The target was a phosphoribosyltransferase domain-containing protein from Candidatus Nomurabacteria.

Target sequence: MNDLNSIGQKVNQFVIEHQAELADFDLVIGVSRGGLIPAALIAAKLDKPLIAAYIDRQNKVYLDKPEWIKDKKVLLVDDICRTGLTLSLIKKLAEEASPSLLKTFTLFCLSKSSFKTDYTTIIETDIKLPWD

Starting nanobody, numbered sequentially along the chain: EVQLLESGGGLVQPGGSLRLSCAASGRTFSNDDMAWFRQAPGKERELVSEISRSGRTKYADSVKGRFTISRDNSKNTLYLQMNSLKPEDTAVYYCNALVREGQVLTPYWGQGTLVTVSS

The two are predicted to dock like this:
Amino acid sequence: MNDLNSIGQKVNQFVIEHQAELADFDLVIGVSRGGLIPAALIAAKLDKPLIAAYIDRQNKVYLDKPEWIKDKKVLLVDDICRTGLTLSLIKKLAEEASPSLLKTFTLFCLSKSSFKTDYTTIIETDIKLPWD
Amino acid sequence: EVQLLESGGGLVQPGGSLRLSCAASGRTFSNDDMAWFRQAPGKERELVSEISRSGRTKYADSVKGRFTISRDNSKNTLYLQMNSLKPEDTAVYYCNALVREGQVLTPYWGQGTLVTVSS
Repeated sequence: MNDLNSIGQKVNQFVIEHQAELADFDLVIGVSRGGLIPAALIAAKLDKPLIAAYIDRQNKVYLDKPEWIKDKKVLLVDDICRTGLTLSLIKKLAEEASPSLLKTFTLFCLSKSSFKTDYTTIIETDIKLPWD
Repeated sequence: EVQLLESGGGLVQPGGSLRLSCAASGRTFSNDDMAWFRQAPGKERELVSEISRSGRTKYADSVKGRFTISRDNSKNTLYLQMNSLKPEDTAVYYCNALVREGQVLTPYWGQGTLVTVSS
């Protein structure tokens, strides 16, 4: 169910369903490393630039090219939102770089997460992705 | 080293009040975003309230009107006044600070203080 082919089909369906509003975005940010996979698929389908957000083993977060964010419509992409803590930190950092709009996408989000992802599929129990 | 130490938790009856404190050390936190989170048994850690470095506050819907976040920058301390407590507020409460160093954002967490609301 969650192999690379099915994930590719899921991303393709997401882009088709939201094509008009997604065409309006200027920049995709992928959360390294798992989030970069759906982010690269989305960025390629939209023909838009991609940058990374990083989190290290000590939970420090930083952005690749924060100067690219200013006055842009930005889509922040991760693979799974579990607690939402990582995504909330990276969202705060991206917002400080002054985008004109910031929206979030994940392939899945646990129903118990307190973080509200703008585009996602809600799941009740955690799952493994092929890159885990 | 940055440290956050919560205190003020305990056992309280429904309708009661508690005031939580978070003593911060290792840096002056006046320019950092700070927050209270809680984690009830079997649930994920959730945001309760936050106060930005500019002083703006936000509250979870479940605590609006009952809880008040504040900070005293002269004492490097974050507070949570909790009134009209309910059994559903039972949780470990955590202090959180988001520290900025250049373009890097680092979260720090306290060890937590237990709040139990029970008759």

All structures and binding outcomes here were predicted by computation, and none was measured in an experiment.

## Mutant 1: D33T+R53F+L105D

D33T+R53F+L105D was predicted to bind far worse than its parent, the starting nanobody. In the parent, binder D33 (CDR1) and R53 (CDR2) formed salt bridges with target K92 and E96, while L105 (CDR3) lay against target V61 and shared a backbone hydrogen bond with it. The mutant could not be placed reliably on the target. Losing two charge pairs and putting a carboxylate beside a valine could each have hurt.

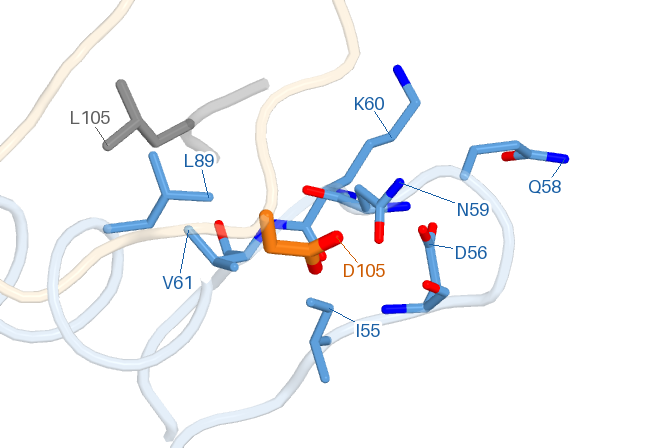
L105D laid onto the parent's pose, with the old side chain gray, the new one orange, and target residues including N59, K60, V61 and L89 blue. In every panel, a dashed line is a polar contact in that particular model; the discussion ignores those that don't recur across predictions.

## Mutant 2: Q103L

Q103L was inferior by the score and was not kept. Both glutamine and leucine at this CDR3 position only grazed target V61, Y62, P66 and L93. The leucine found no firm nonpolar contact, but the contacts gave no clear reason for the decline.

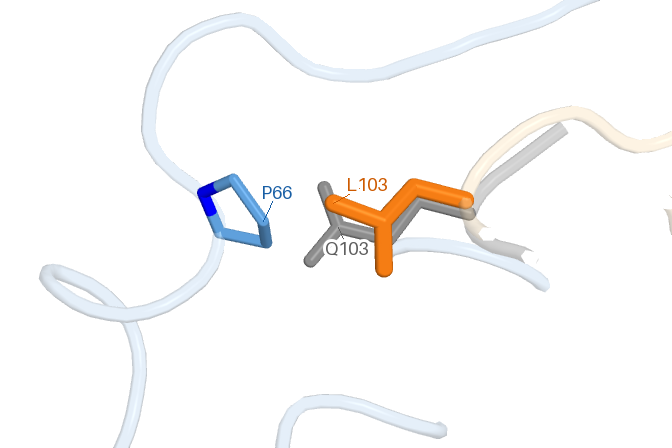
Q103L beside target P66.

## Mutant 3: R53M+L98G

R53M+L98G was predicted to diminish binding sharply. Methionine could not reproduce the salt bridge from binder R53 to target E96, and glycine removed the CDR3 side chain that had rested on target L89 and K92. No dependable binding mode emerged. Either loss could have loosened the hold on this target helix, and the starting design remained the parent.

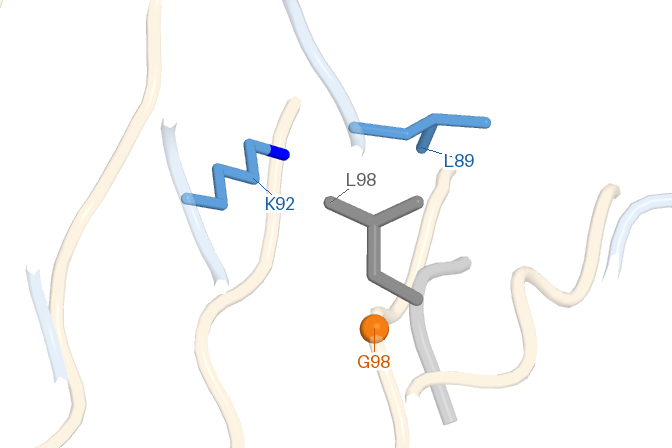
L98G with target L89 and K92.

## Mutant 4: R100F+P107V

R100F+P107V was predicted to bind better and became the parent. In CDR3, R100 had formed a salt bridge with target E96, whereas F100 lay across K92, L93 and E96. V107 kept the proline's contacts with target N59 and L89 and added a backbone hydrogen bond to N59, plausibly because valine has the amide hydrogen that proline lacks.

Nearby, binder Q103 settled against target P66, and binder T106 gained a hydrogen bond to target K60. Binder D33 no longer sat near the like charge of target E96, although binder E44 lost its packing and salt bridge with target K112. Neither edit was tested alone, so the credit could not be divided.

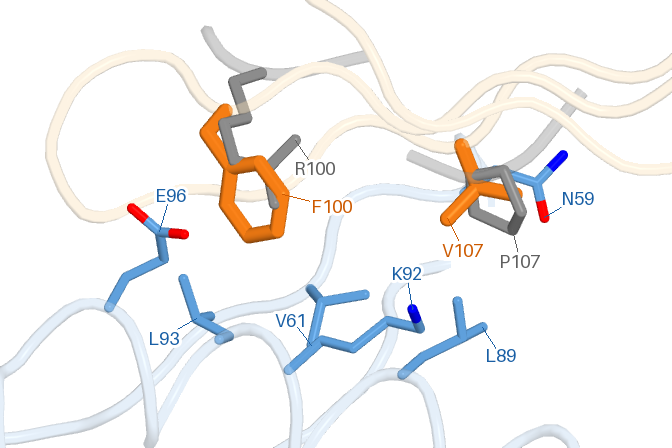
R100F and P107V with target N59, V61, L89, K92, L93 and E96.

## Mutant 5: S54G

S54G left predicted binding about the same and was not carried forward. Neither serine nor glycine at this CDR2 position touched the target consistently, so the hydroxyl apparently contributed little.

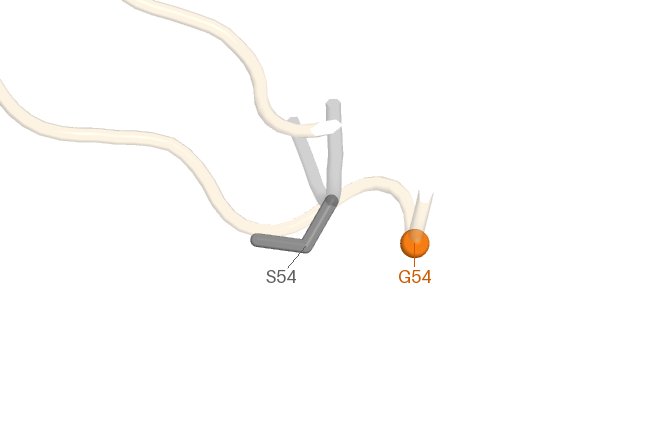
S54G, with no target residue near enough to be drawn.

## Mutant 6: T106D

By the score, T106D was level with the parent, which stayed in place. The CDR3 threonine had leaned on target K60 and hydrogen-bonded to it. Aspartate kept the packing and formed a salt bridge instead. A charge pair must pay for shedding water, which may explain why it offered no clear advantage.

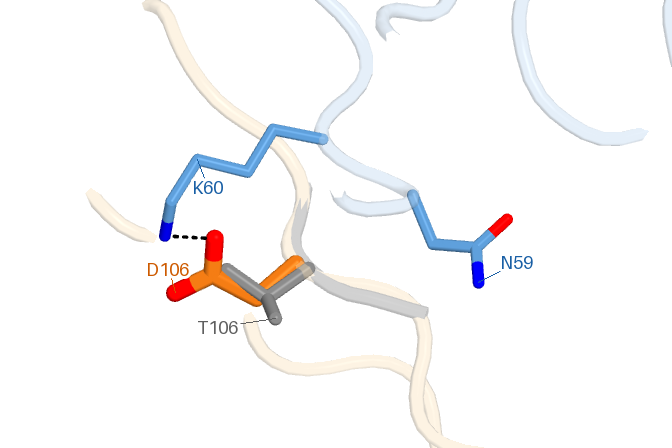
T106D beside target N59 and K60.

## Mutant 7: Q103L

Q103L, now made on the parent carrying F100 and V107, was predicted to boost binding and was kept. Glutamine had packed only against target P66, while leucine also reached E96 and A97 on the helix. Binder V104 lost contact with target Y62, and binder V107 stopped packing against target N59 but kept its backbone bond.

The same edit had been inferior in mutant 2. The intervening R100F+P107V probably seated the loop so that a nonpolar side chain could use this patch.

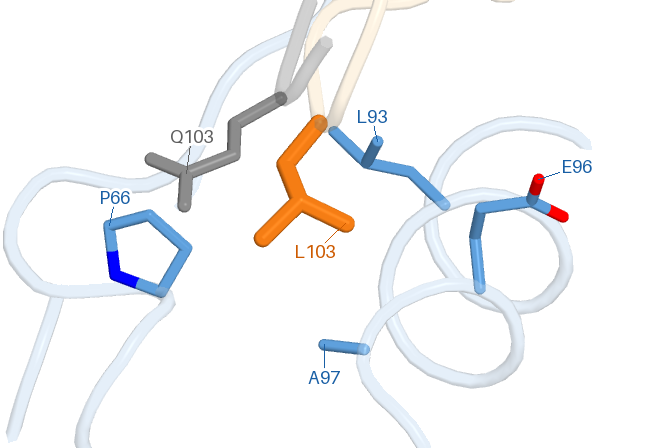
Q103L among target P66, L93, E96 and A97.

## Mutant 8: T106E

T106E made no appreciable difference to predicted binding, and threonine was retained. Glutamate replaced the hydrogen bond to target K60 with a salt bridge and packing, and binder V107 again rested against target N59. As with aspartate, an opposite charge seemed to serve this lysine no better than a neutral polar partner.

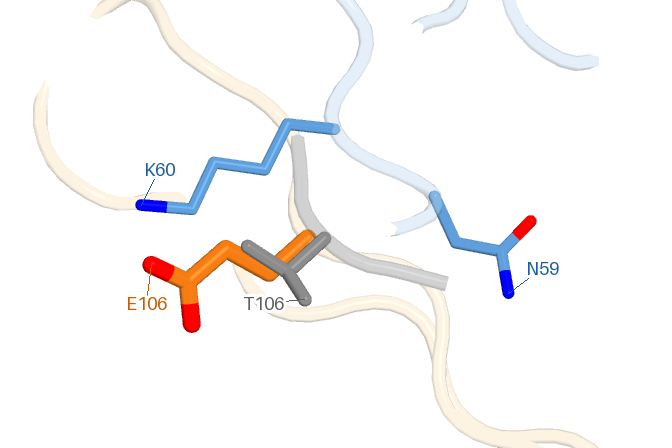
T106E beside target N59 and K60.

## Mutant 9: V107S

The V107S mutant was predicted to bind worse and was dropped. Serine still touched target L89, but the backbone hydrogen bond to target N59 disappeared, as did the bond from binder T106 to target K60. Serine also has an amide hydrogen, so having one was not enough. Valine's branched, nonpolar side chain may have held this stretch of CDR3 in the extended shape needed to pair with the target strand.

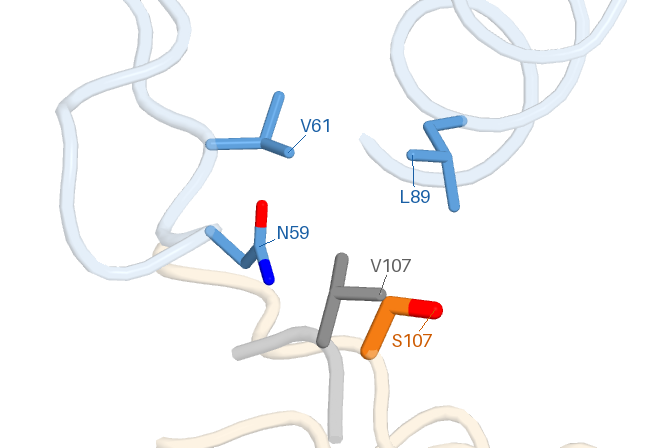
V107S with target N59, V61 and L89.

## Mutant 10: F100H+T106K

F100H+T106K was far inferior by the score. In the parent, binder F100 covered target K92, L93 and E96, and binder T106 hydrogen-bonded to target K60. The mutant had no trustworthy pose to compare. Histidine is more polar than phenylalanine, and a lysine at 106 would have faced another lysine, so poorer packing and charge repulsion were both possible causes.

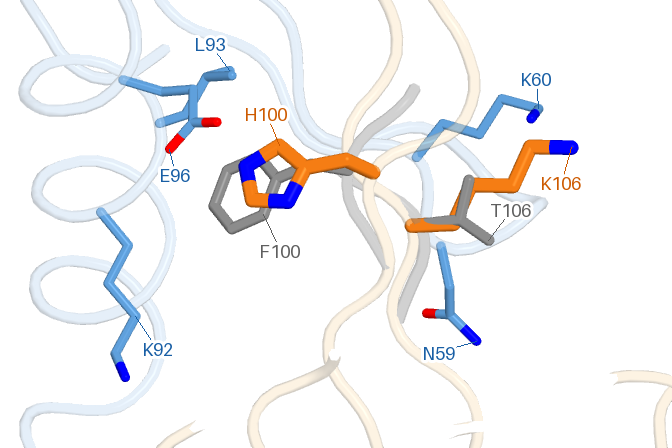
F100H and T106K laid onto the parent's pose, with target N59, K60, K92, L93 and E96.

## Mutant 11: L105M

With L105M, predicted binding was essentially unchanged, and the parent stood. Methionine preserved the backbone hydrogen bond to target V61 and the packing against V61 and L89, while exchanging target L93 for K92. The site appeared to accept another nonpolar side chain of similar size.

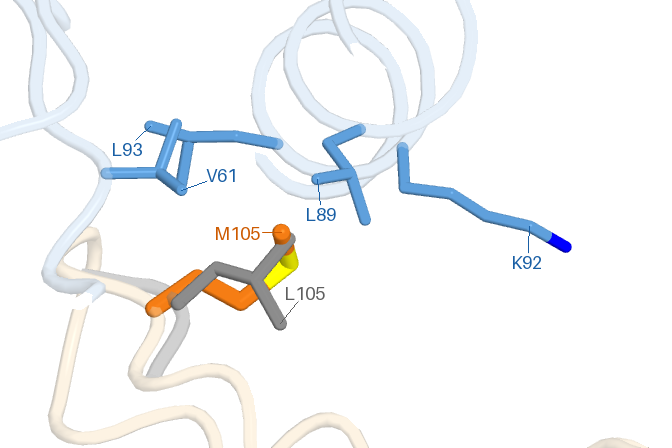
L105M among target V61, L89, K92 and L93.

## Mutant 12: T28D+T57L+V104I

T28D+T57L+V104I was superior by the score, and all three edits were carried forward. Binder positions 28 (CDR1) and 57 (CDR2) made no lasting contact with the target before or after. In CDR3, I104 lay against target K60 just as valine had. The larger side chain may have covered more of the lysine's hydrocarbon stem, but the contacts did not explain the gain or single out an edit.

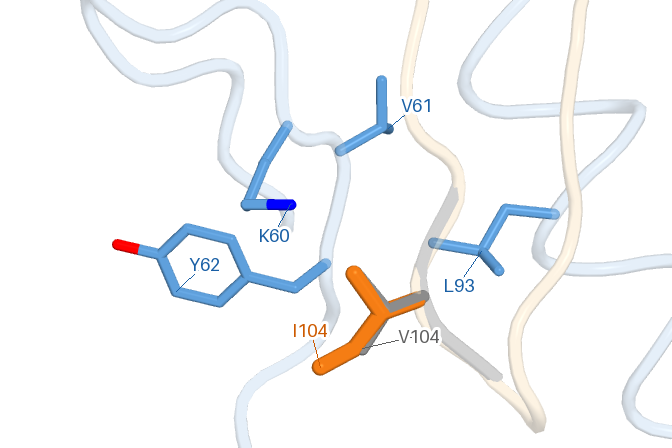
V104I with target K60, V61, Y62 and L93.

## Mutant 13: D32N+S54G

D32N+S54G was predicted to bind about as well as the parent and was not adopted. Neither position engaged the target steadily in either design. Removing a charge from CDR1 together with a hydroxyl from CDR2 had little net effect, in keeping with mutant 5.

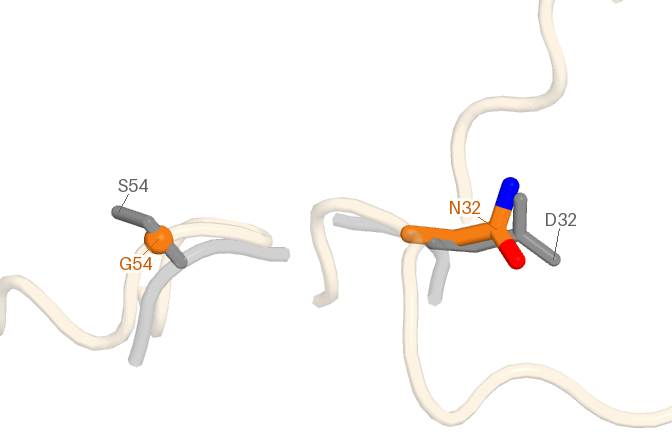
D32N and S54G, with no target residue close enough to show.

## Mutant 14: L98F+L103I

L98F+L103I was predicted to diminish binding greatly. Binder F98 touched target L89 and K92 as leucine had, but I103 kept only target P66 and lost E96 and A97. Binder L105 traded target L89 for K92, while binder D33 and I104 gained packing against target K92 and Y62, respectively.

The added contacts did not compensate. The bulky ring may have crowded L105 away from its place, and isoleucine, which branches closer to the backbone, may have fitted the helix less well. Both leucines were retained.

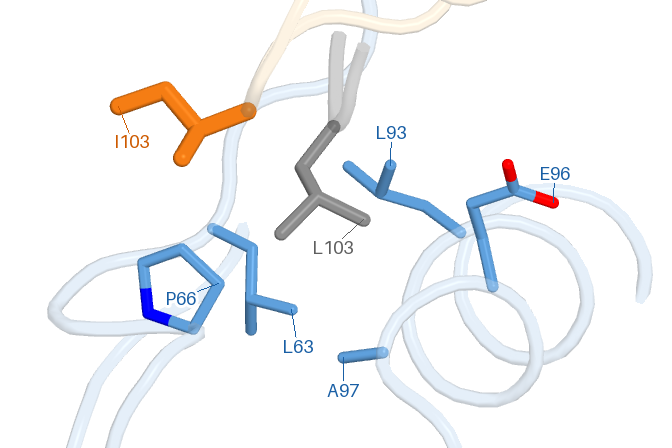
L103I with target L63, P66, L93, E96 and A97.

## Mutant 15: D33Q+E50Y+L103I

D33Q+E50Y+L103I was predicted to bind far worse than the parent. Binder D33 and E50 (CDR2) had both formed salt bridges with target K92, and binder L103 had spanned target P66, E96 and A97. No convincing complex was obtained. Depriving K92 of both acidic partners was a plausible cause, although L103I, shared with mutant 14, could also have contributed.

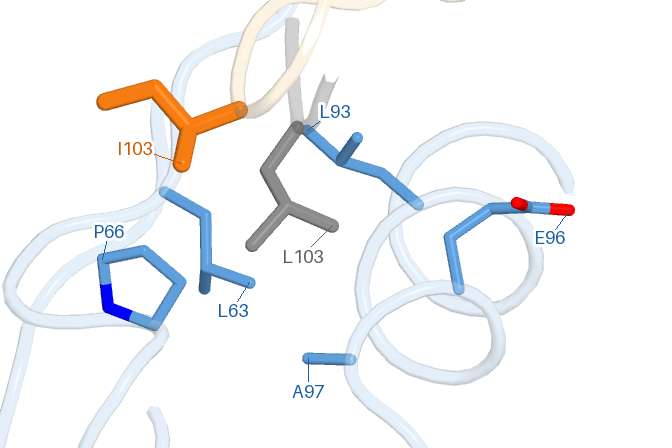
L103I near target L63, P66, L93, E96 and A97.

## Mutant 16: F29V+D32N+F100I

F29V+D32N+F100I was comparable to the parent by the score and did not replace it. The two CDR1 positions remained without stable target contacts. Binder I100 touched only target E96, giving up K92 and L93, but binder I104, L105 and T106 gained packing against target Y62, L93 and K60, respectively. The rest of the loop may have compensated, which suggested that an aromatic ring was not essential at 100.

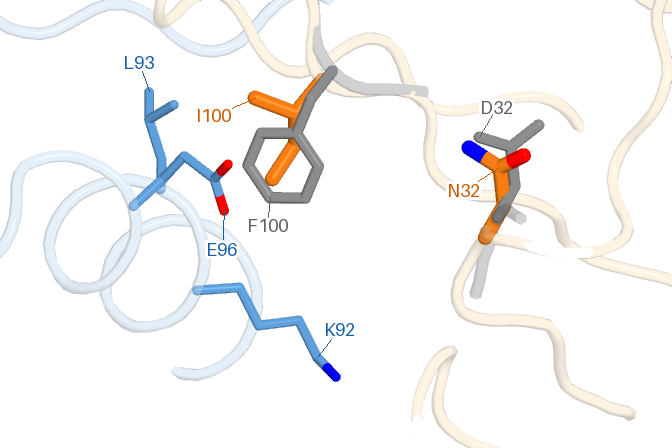
F100I and D32N, shown with target K92, L93 and E96.

## Mutant 17: F100K+V107S

By the score, F100K+V107S was greatly inferior, and it was discarded. In the parent, binder F100 rested on target K92, L93 and E96, and binder V107 bonded to the backbone of target N59 and touched L89. The mutant's placement was too uncertain to interpret. V107S alone had done less harm on an earlier parent, so lysine probably added to the damage, perhaps by replacing nonpolar packing with a like charge near target K92.

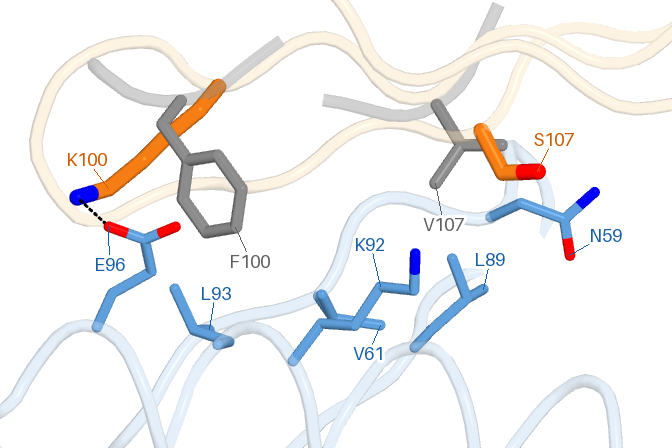
F100K and V107S with target N59, V61, L89, K92, L93 and E96.

## The final design and what the target wants

The best design was mutant 12, which carried T28D+T57L+R100F+Q103L+V104I+P107V relative to the start. It was predicted to bind far better than the starting nanobody, with a confidently modelled interface.

Final sequence: EVQLLESGGGLVQPGGSLRLSCAASGRDFSNDDMAWFRQAPGKERELVSEISRSGRLKYADSVKGRFTISRDNSKNTLYLQMNSLKPEDTAVYYCNALVFEGLILTVYWGQGTLVTVSS

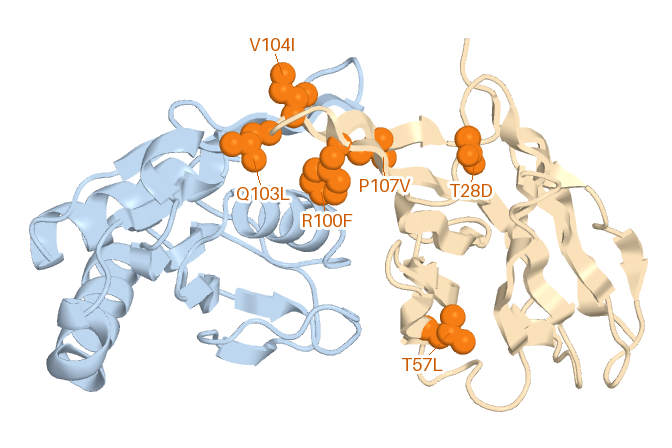
The final complex, with the target pale blue, the binder pale orange, and side chains that differ from the start as orange spheres.

The predictions favored a CDR3 that paired with the target's N59–V61 strand through the backbones of binder 105 and 107. Leucine or methionine suited 105, and valine was preferred to serine at 107. Target K60 was met by a branched nonpolar residue at binder 104 and by threonine at 106, where aspartate or glutamate did about as well.

Against the target's L89–A97 helical surface, the predictions favored nonpolar binder side chains: leucine at 98, phenylalanine or possibly isoleucine at 100, and leucine at 103 once F100 and V107 were present. Binder D33 and E50 supplied acidic partners for target K92, and binder R53 paired with target E96. Framework F37 and W109 covered target L85, and framework E44 touched target T83, though none of these three was varied.

The predictions argued against serine at binder 107. With less certainty, because the edits came in combinations, they also argued against removing the salt bridges to target K92 and E96 from binder 33, 50 and 53, and against glycine or phenylalanine at binder 98, histidine or lysine at 100, isoleucine at 103, aspartate at 105 and lysine at 106.